Scientist: I'd like to start with the surface this binder covers. The target is an MmcQ/YjbR family DNA-binding protein from Bacteroidota, and the binder is an 87-residue minibinder. What does the binder sit on?

Target sequence: MDIQQIIDFCDSLPETEQSFPFDEQSLVIKVNHKIFAILSLNSEQPSINLKCNSEIIDELRAVYPSILPGYHMNKKHWNTVMLDGTIQADYILILICHSYLMVIEKMTVKDKTRIKKALNEVNQFRADIKVLLK
Starting design: PSAEDREIVKEMIDVIALVMKNPGNEYAVDILQIAMEDIDELDVSEEKKKEGRELMDRIEELAKSPDPSLNKEIEELGKRLKEVLLS

This is the structural model for those sequences.
Amino acid sequence: MDIQQIIDFCDSLPETEQSFPFDEQSLVIKVNHKIFAILSLNSEQPSINLKCNSEIIDELRAVYPSILPGYHMNKKHWNTVMLDGTIQADYILILICHSYLMVIEKMTVKDKTRIKKALNEVNQFRADIKVLLK
Amino acid sequence: PSAEDREIVKEMIDVIALVMKNPGNEYAVDILQIAMEDIDELDVSEEKKKEGRELMDRIEELAKSPDPSLNKEIEELGKRLKEVLLS
């Protein structure tokens, strides 16, 4: 998995911003000022923290050993996904889209509606992920 | 309190320590906001959840300031939060 491909994909989503808040080892990625991904760039153990629907999170972790309870985050809603090559790149992108959707669902109706409209116009492939993860 | 609830509260306290170490840091506040959502997941009374949310709201307000002198109040609120949620 190419880390730059993950960064570029996140940047392609509507209203995203990226920063290194503490050091150059953690890249924080937000949609409309809310964190949806934290990319740990430690060369030995790269990983990405992503929000996940609490109804499927235990099953997901059971199927994928590299999907672990979220580090420094509520383990009922957040995963740490190890970028160790055992999970396919396309599925990592699906998990990222899922996290993005979970975060925008908590926003105001106005913000959620605006972002979902922009999301539908950007990428049909990425919009289908929402349906598959319901 | 369950083991799961104790772990959730421990993580809240760890995030409160993070904001105290980083006064006014936008991303430390963002992580705190994520932790605040977890209060609703605790197996405690609605009265305790309400008090917990009020304590975390006050901590968030204080954490947005770059003034490190506010850390004393943040720490006291964090101790009260732990008492409320784990009592």
């Amino acid at each position: 998995m190419d880390i730059q491909q993950i960064i570029d994909f996140c940047d392609s989503l509507p209203e995203t911003e990226q920063s290194f808040p503490f050091d150059e080892q953690s890249l924080v990625i937000k949609v409309n000022h809310k964190i949806f991904a934290i990319l740990s760039l430690n060369s030995e153990q790269p990983s990405i923290n992503l929000k996940c629907n609490s109804e499927i999170i235990d099953e997901l972790r059971a199927v994928y050993p590299s999907i672990l309870p979220g580090y420094h985050m509520n383990k009922k809603h957040w995963n740490t996904v190890m970028l160790d090559g055992t999970i396919q790149a396309d599925y990592i992108l699906i998990l990222i889209c899922h996290s993005y959707l979970m975060v925008i669902e908590k926003m105001t109706v106005k913000d959620k509606t605006r972002i979902k409209k922009a999301l539908n116009e950007v990428n049909q492939f990425r919009a289908d992920i929402k349906v598959l993860l319901k | 309190p369950s083991a799961e609830d104790r772990e959730i509260v421990k993580e809240m306290i760890d995030v409160i320590a993070l904001v105290m170490k980083n006064p006014g840091n936008e991303y430390a506040v963002d992580i705190l906001q994520i932790a605040m959502e977890d209060i609703d997941e605790l197996d405690v009374s609605e009265e305790k959840k309400k008090e917990g949310r009020e304590l975390m709201d006050r901590i968030e307000e204080l954490a947005k300031s770059p003034d490190p002198s506010l850390n004393k109040e943040i720490e006291e609120l964090g101790k009260r939060l732990k008492e409320v949620l784990l009592s």

Colleague: It sits on a patch of strands and loops that is both greasy and positively charged. The target's F22, V28, I35, I38, M73 and W78 supply the hydrophobic part, and its K30, K34, K75 and K76 supply the charge. The binder covers this with its first two helices and the loop between them. Structures and outcomes alike are computed by a model, not measured in an assay.

Scientist: Take L18P+E26I+E41R. L18 is in helix 1, and the other two are in helix 2. How does that variant do?

Colleague: It ranks far lower, so the working design stays as it is. Before the edits, E26 pairs with the target's K30, E41 hydrogen-bonds to the target's H77, and L18 only grazes the target's F22. Afterwards the model settles on no pose it trusts, so there are no new contacts to read. Proline tends to disrupt helices, which may contribute, but the three edits can't be separated.

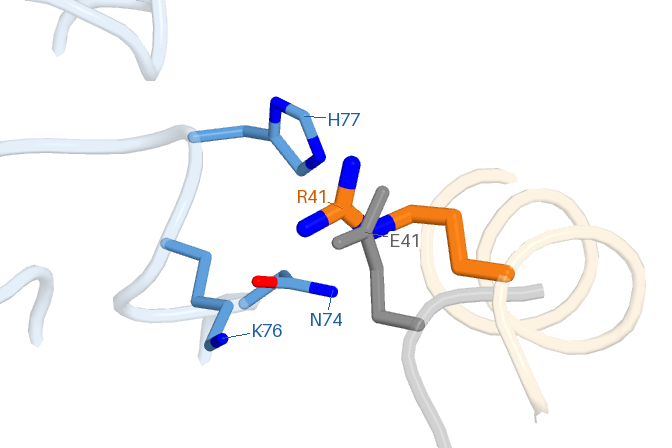
E41R near the target's N74, K76 and H77, with the old side chain gray, the new one orange and the target's residues blue. Here and below, any dashes link polar atoms that lie close in one sampled model; the text counts only contacts that most of the models share.

Scientist: What about D30E alone, in the middle of helix 2?

Colleague: This variant is much more likely to bind, by the model, and E30 is carried forward. D30 lies over the target's K30 and I35 and pairs with K30. E30 keeps that salt bridge, reaches the target's K34, and hydrogen-bonds to the backbone of I35. The binder also shifts, and E11 and D14 now hydrogen-bond at the target's H72, while E26 lets go of K30. The likely reason is length: glutamate carries the same charge as aspartate on a longer side chain.

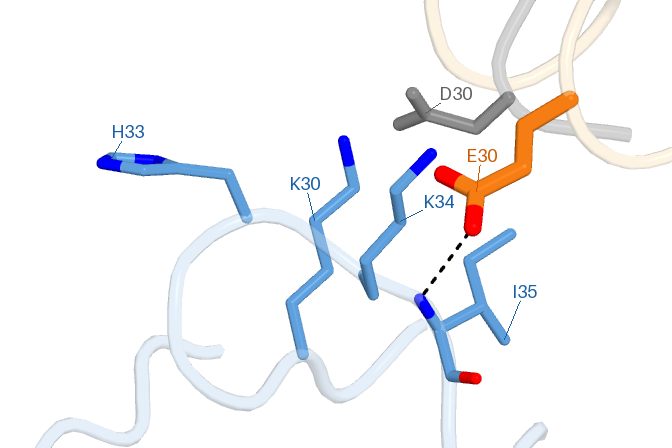
D30E beside the target's K30, H33, K34 and I35.

Scientist: Now N22P, in the loop between the helices, on the design with E30.

Colleague: It ranks far lower, and N22 stays. N22 rests against the target's F22, whereas P22 holds no steady contact with the target. The pose moves too: E11 and D14 lose their hydrogen bonds at the target's H72, though E4 gains a salt bridge with the target's K76. Proline stiffens a backbone, so it may be changing how the loop presents the helices.

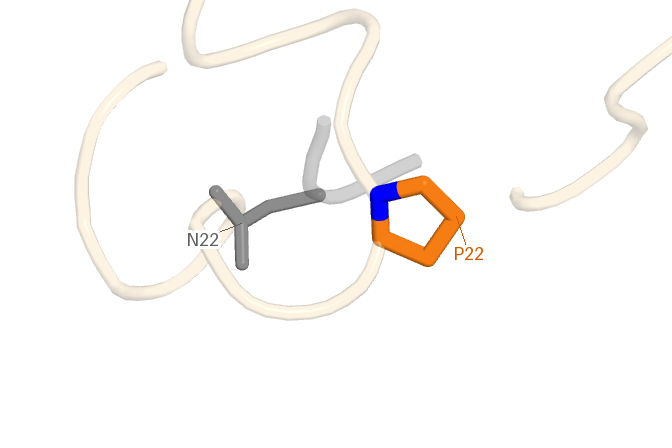
N22P, with the old binder laid onto the new pose; no target residue is close enough to be drawn.

Scientist: Then E11Y+A28L+E30M, one edit in helix 1 and two in helix 2?

Colleague: That variant ranks lower, and none of it is kept. The binder takes up a different pose. E11 had paired with the target's K75; Y11 moves onto the target's M73 and N74. L28 leaves the target's F22 for H72. M30 finds greasy company in the target's F22, V28, I35 and I38, but gives up the salt bridge with K30. Losing two negative charges on a lysine-rich surface probably costs something, though the result belongs to all three edits together.

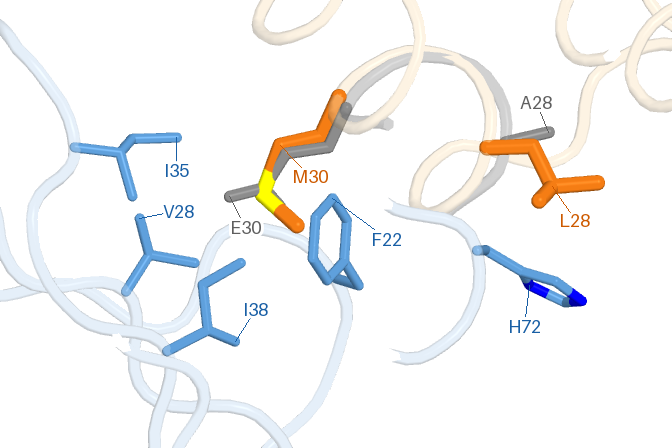
E30M and A28L near the target's F22, V28, I35, I38 and H72, with the old binder laid onto the new pose.

Scientist: How about N22K+E30D+E41T? The first is in the loop, the others in helix 2.

Colleague: By the model it is much less likely to bind, and the working design stands. K22 still touches the target's F22. D30 keeps its salt bridge with the target's K30 but loses K34 and the hydrogen bond to the backbone of I35. T41 still rests on the target's K76 without the salt bridge E41 had made there. The hydrogen bonds from E11 and D14 at H72 vanish as well. The shorter acid at 30 fits what D30E shows in reverse, but it can't be given the whole blame.

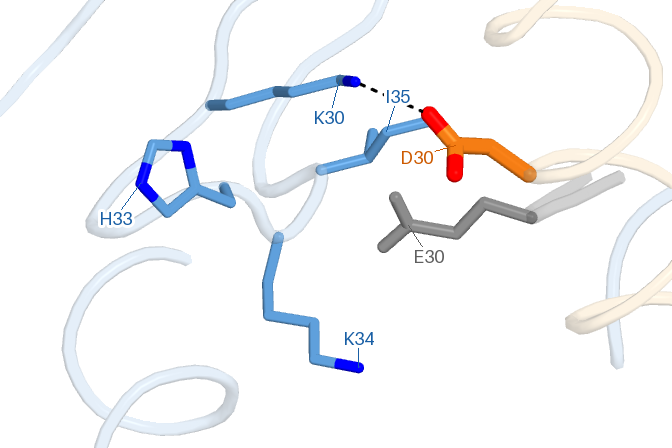
E30D beside the target's K30, H33, K34 and I35.

Scientist: Y27V+A28S+I31E puts three edits along one stretch of helix 2. Where does it land?

Colleague: Far lower, so Y27, A28 and I31 all remain. Y27 hydrogen-bonds to the target's S19 and lies over P21, F22, V28 and K30. A28 touches F22, and I31 sits against F22 and I38. With the edits in place, the model finds no reliable pose. An acid at 31 would face greasy target residues, a plausible mismatch, but the variant doesn't isolate it.

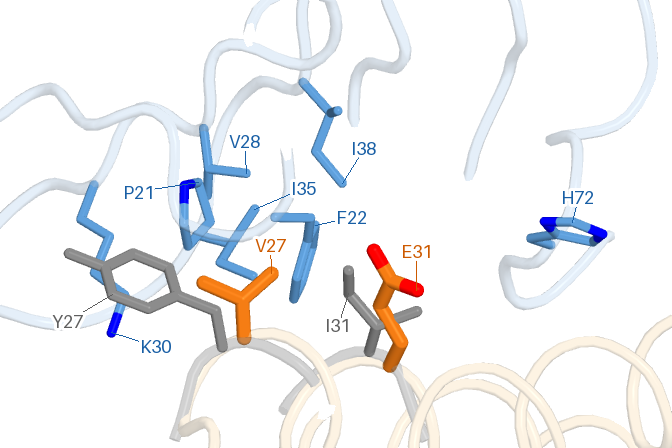
Y27V and I31E near the target's P21, F22, V28, K30, I35, I38 and H72, with the variant laid onto the earlier design's pose.

Scientist: And A28S+I34V+E41K, spread along helix 2?

Colleague: This one also ranks far lower, and the working design is unchanged. I34 covers the target's M73, N74 and W78, A28 meets F22, and E41 pairs with K76. None of these can be followed into the variant, because its predicted pose is not dependable. K41 would bring a positive charge towards the target's K76, which likely repels it; how much the other two edits matter is unknown.

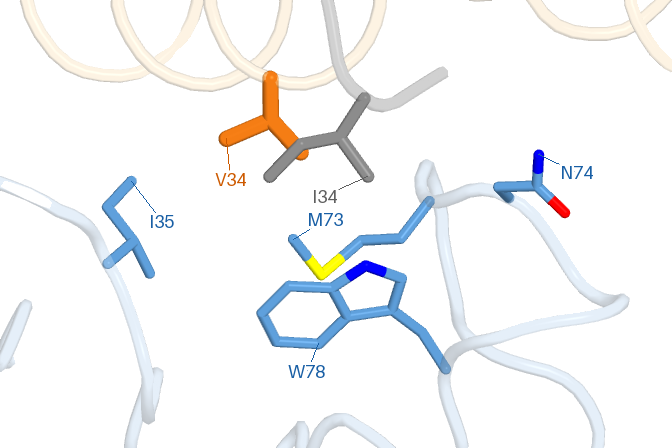
I34V near the target's I35, M73, N74 and W78.

Scientist: E11D+E30W+D38Y changes three acids, one in helix 1 and two in helix 2. What does the model say?

Colleague: Much less likely to bind, and all three acids stay. E11 pairs with the target's K75 and hydrogen-bonds to the backbone of H72. E30 works on K30, K34 and I35. D38 hydrogen-bonds to N74 and to the backbone of K75. The variant gives no trustworthy pose to compare. W30 is bulky and uncharged where the target offers lysines, which may hurt, but the edits came together.

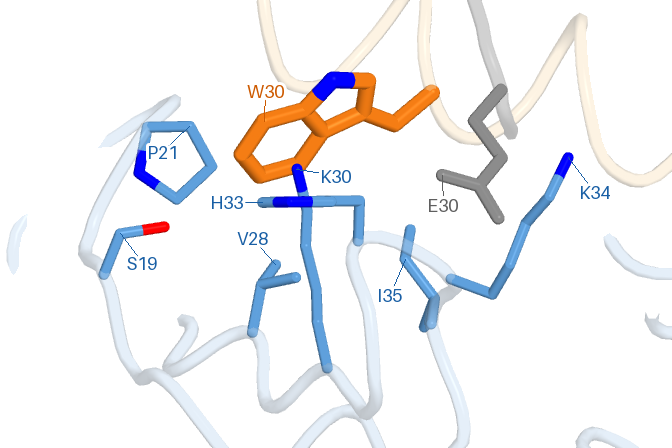
E30W near the target's S19, P21, V28, K30, H33, K34 and I35.

Scientist: What does I34L+A35S+E41F do, again all in helix 2?

Colleague: It falls far down the ranking and is not adopted. L34 still covers the target's M73 and W78, and its backbone hydrogen-bonds with that of N74. S35 hardly meets the target, much like A35. F41 lies on the target's K76 but has no charge to pair with it, a probable loss. Hydrogen bonds from D14 to H72 and from D38 to N74 also go. Much of the contact survives, so the contacts don't fully account for so large a drop.

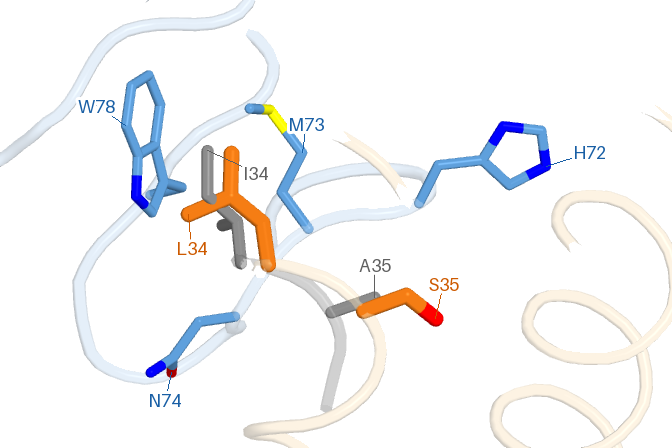
I34L and A35S near the target's H72, M73, N74 and W78.

Scientist: Y27D by itself, near the start of helix 2?

Colleague: It ranks far higher, and D27 joins E30 in the working design. Y27 had hydrogen-bonded to the target's S19 and covered P21, F22, V28 and K30. D27 keeps only P21 and F22 from that packing, but forms a salt bridge with K30. E30 gives up its own salt bridge with K30 in exchange. So the contact area at 27 seems to shrink while the prediction improves; a negative charge beside a lysine is the likeliest reason.

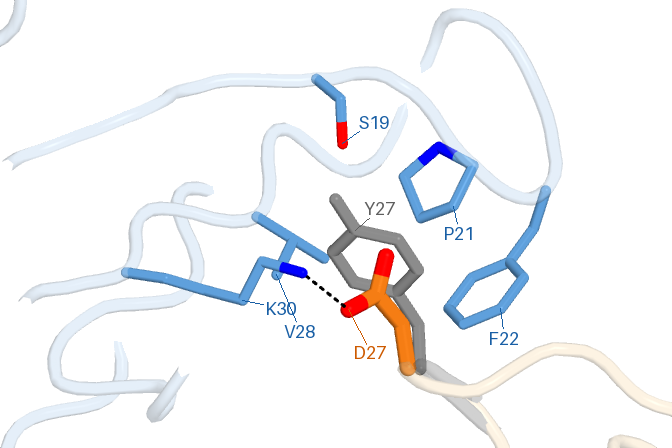
Y27D near the target's S19, P21, F22, V28 and K30.

Scientist: With D27 and E30 in place, consider N22H+A35K+E37Q: one edit in the loop, two in helix 2.

Colleague: The variant ranks higher, and all three edits are carried forward. H22 stays against the target's F22, and Q37 stays against N74. K35 changes most: A35 only skims the target, while K35 lies on M73 and hydrogen-bonds to its backbone, despite sitting near the like-charged K75. Salt bridges also appear from E7 to K75 and from E41 to K76. Lysine's longer side chain probably explains the new contact at M73, but the gain can't be assigned to any one edit.

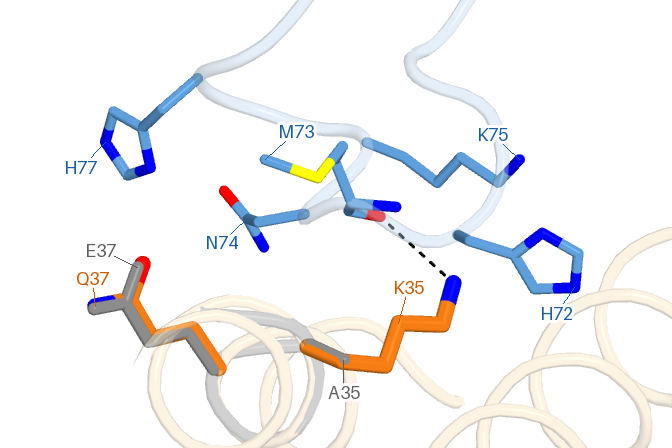
A35K and E37Q near the target's H72, M73, N74, K75 and H77.

Scientist: How does E11A+D27A+D38E fare, with one edit in helix 1 and two in helix 2?

Colleague: It is less likely to bind, by the model, so E11, D27 and D38 stay. A11 still touches the target's Y71 and H72 but loses the salt bridge with K75. A27 still touches P21 and F22 but loses the one with K30. E38 keeps its hydrogen bond to the backbone of K75, not the one to N74. E4 picks up a salt bridge with K75 as E7 drops its own. Alanine can't pair with a lysine, which probably matters here, though the shares are unclear.

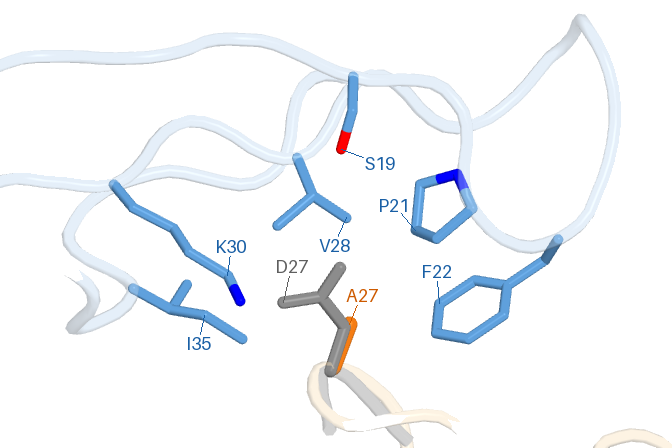
D27A near the target's S19, P21, F22, V28, K30 and I35.

Scientist: Does E30Y, a single edit in helix 2, change the ranking?

Colleague: Yes, it ranks lower, and E30 stays. Y30 still lies over the target's K34 and I35, so the packing survives. What goes is the hydrogen bond to the backbone of I35. Tyrosine also lacks glutamate's negative charge, which probably suits this lysine-rich corner better.

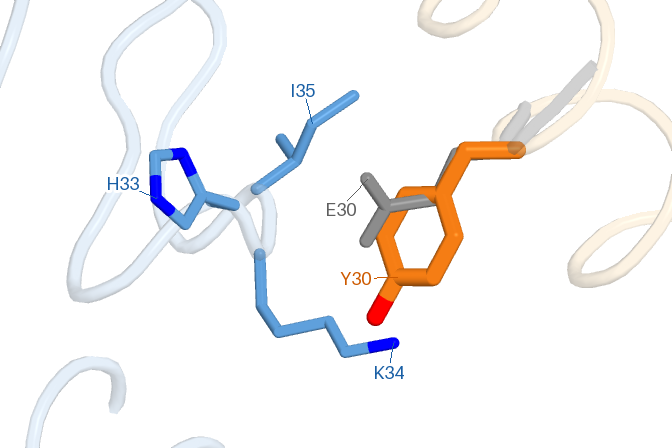
E30Y beside the target's H33, K34 and I35.

Scientist: And E30I at the same place?

Colleague: Far lower; E30 remains. The edit is alone, so the drop belongs to it, but the model offers no confident arrangement that would show which contacts change. Isoleucine can neither hydrogen-bond through its side chain nor answer a lysine's charge, and that is the likely problem.

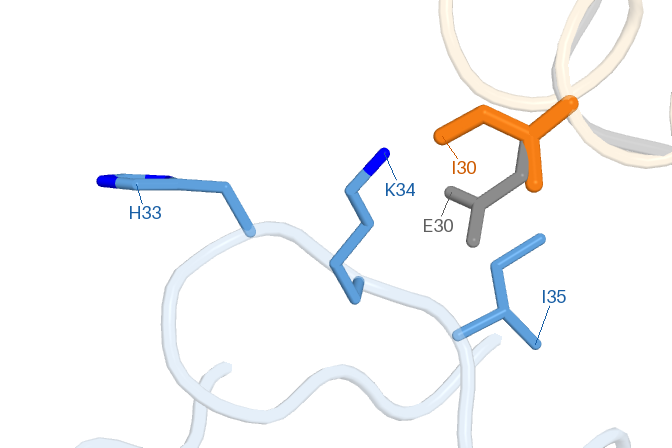
E30I near the target's H33, K34 and I35, with the variant laid onto the earlier design's pose.

Scientist: I8D+D14N+I34T makes two edits in helix 1 and one in helix 2. Where does it rank?

Colleague: Lower than the working design, which is kept. At the edited positions the contacts look nearly untouched: D8 is still on the target's K75, N14 still hydrogen-bonds to H72, and T34 still reaches M73, N74 and W78. The losses are elsewhere, in the salt bridges from E7 to K75 and from E41 to K76. Threonine is smaller and more polar than isoleucine, perhaps a poorer match for M73 and W78, but nothing here singles it out.

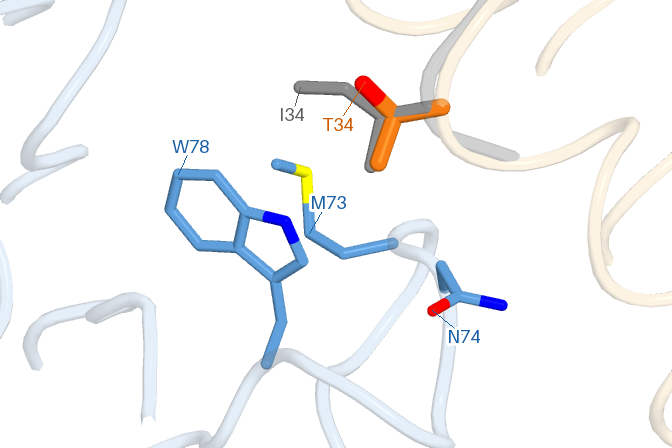
I34T near the target's M73, N74 and W78.

Scientist: D27E is a single edit that keeps the charge. Any difference?

Colleague: Practically none; it ranks level, and D27 is retained. E27 holds the salt bridge with the target's K30, still covers P21 and F22, and adds V28. I31 loses its touch on I35. Either acid can pair with K30, which probably explains the tie.

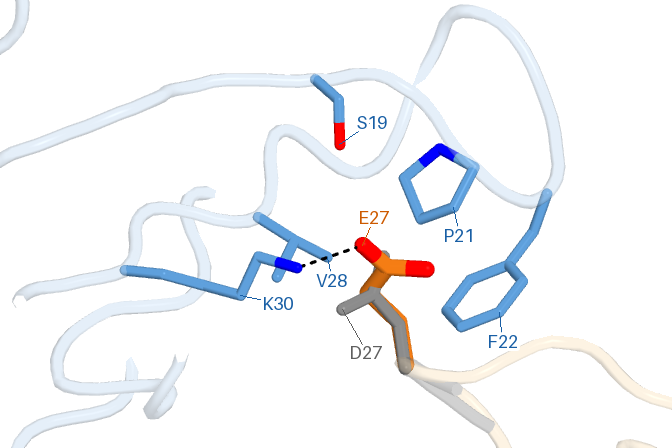
D27E near the target's S19, P21, F22, V28 and K30.

Scientist: The same swap in helix 1, then: D14E?

Colleague: It comes out about even as well, so D14 stays. E14 hydrogen-bonds to the target's H72 and rests on it, just as D14 does. Around it, E7 loses its salt bridge with K75, while N25 gains contacts at P21 and F22. The preserved charge and hydrogen bond are the likely reason so little changes.

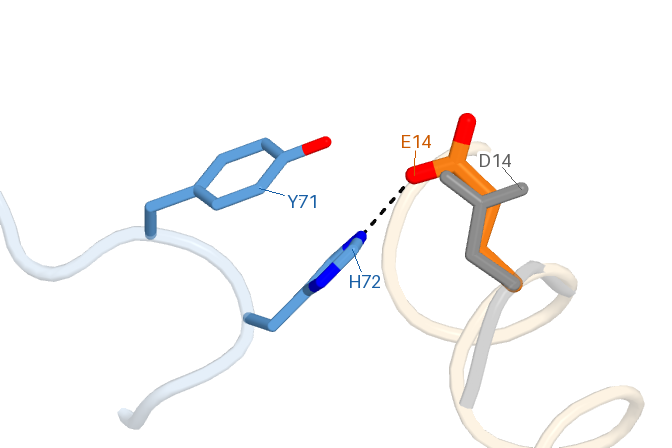
D14E near the target's Y71 and H72.

Scientist: What becomes of H22I+D27E+A28L, one edit in the loop and two at the start of helix 2?

Colleague: The variant ranks far lower, and the working design holds. H22, D27 and A28 all meet the target's F22, and D27 also pairs with K30. In the new, different pose, none of the three replacements keeps a steady contact with the target. D27E alone is neutral, so suspicion falls on H22I, A28L or the combination. Leucine is much larger than alanine and may crowd this spot, but that remains a guess.

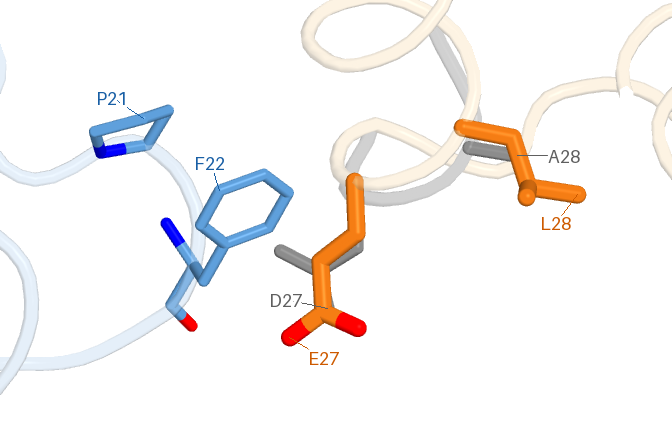
D27E and A28L near the target's P21 and F22, with the old binder laid onto the new pose.

Scientist: Which design is the overall best, then?

Colleague: The one carrying N22H+Y27D+D30E+A35K+E37Q. It ranks far higher than the starting design, with a confident predicted interface.

Final design: PSAEDREIVKEMIDVIALVMKHPGNEDAVEILQIKMQDIDELDVSEEKKKEGRELMDRIEELAKSPDPSLNKEIEELGKRLKEVLLS

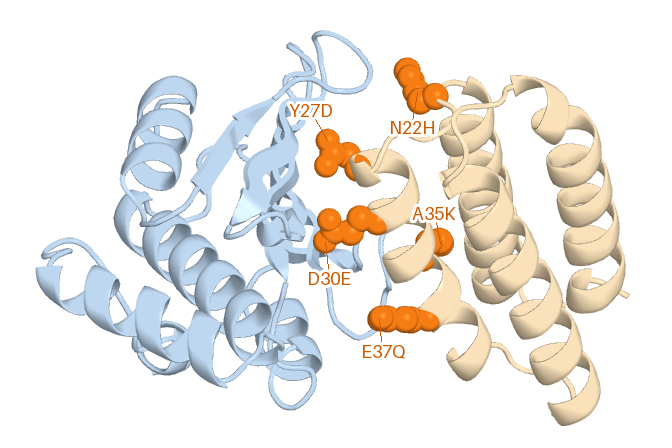
The whole final complex, with the target pale blue, the binder pale orange and the side chains that differ from the start as orange spheres.

Scientist: What does this target want from a binder?

Colleague: The predictions favor acids facing its lysines. Position 27 has the clearest case: D beats Y, and E does as well as D. Position 30 favors E, long enough to lie over the target's K34 and hydrogen-bond at I35; D is weaker in the starting design, and Y and I each rank lower alone. Position 14 accepts D or E at the target's H72. Keeping E11, D38 and E41 also looks sensible, since every variant that changes them ranks lower, though always with other edits alongside.

Scientist: And the uncharged positions?

Colleague: I34 sits against the target's M73 and W78, and variants with V, L or T there all rank lower, again in company. I31 lies among the target's F22, I35 and I38, so a hydrophobic side chain seems fitting. A28 faces F22, and neither S nor L appears in a variant that gains. H22 and K35 belong to a trio that helps, without proof that either does so alone.

Scientist: What should a designer avoid?

Colleague: Proline at 22, which drops the ranking far on its own, and uncharged side chains at 30. It also looks unwise to put a positive charge at 41, near the target's K76, or an acid at 31, though those two rest on combined edits. Packing alone is a poor guide here: Y30 keeps its packing and still ranks lower, while D27 gives some up and ranks far higher. Whether any of these designs really binds is still unknown.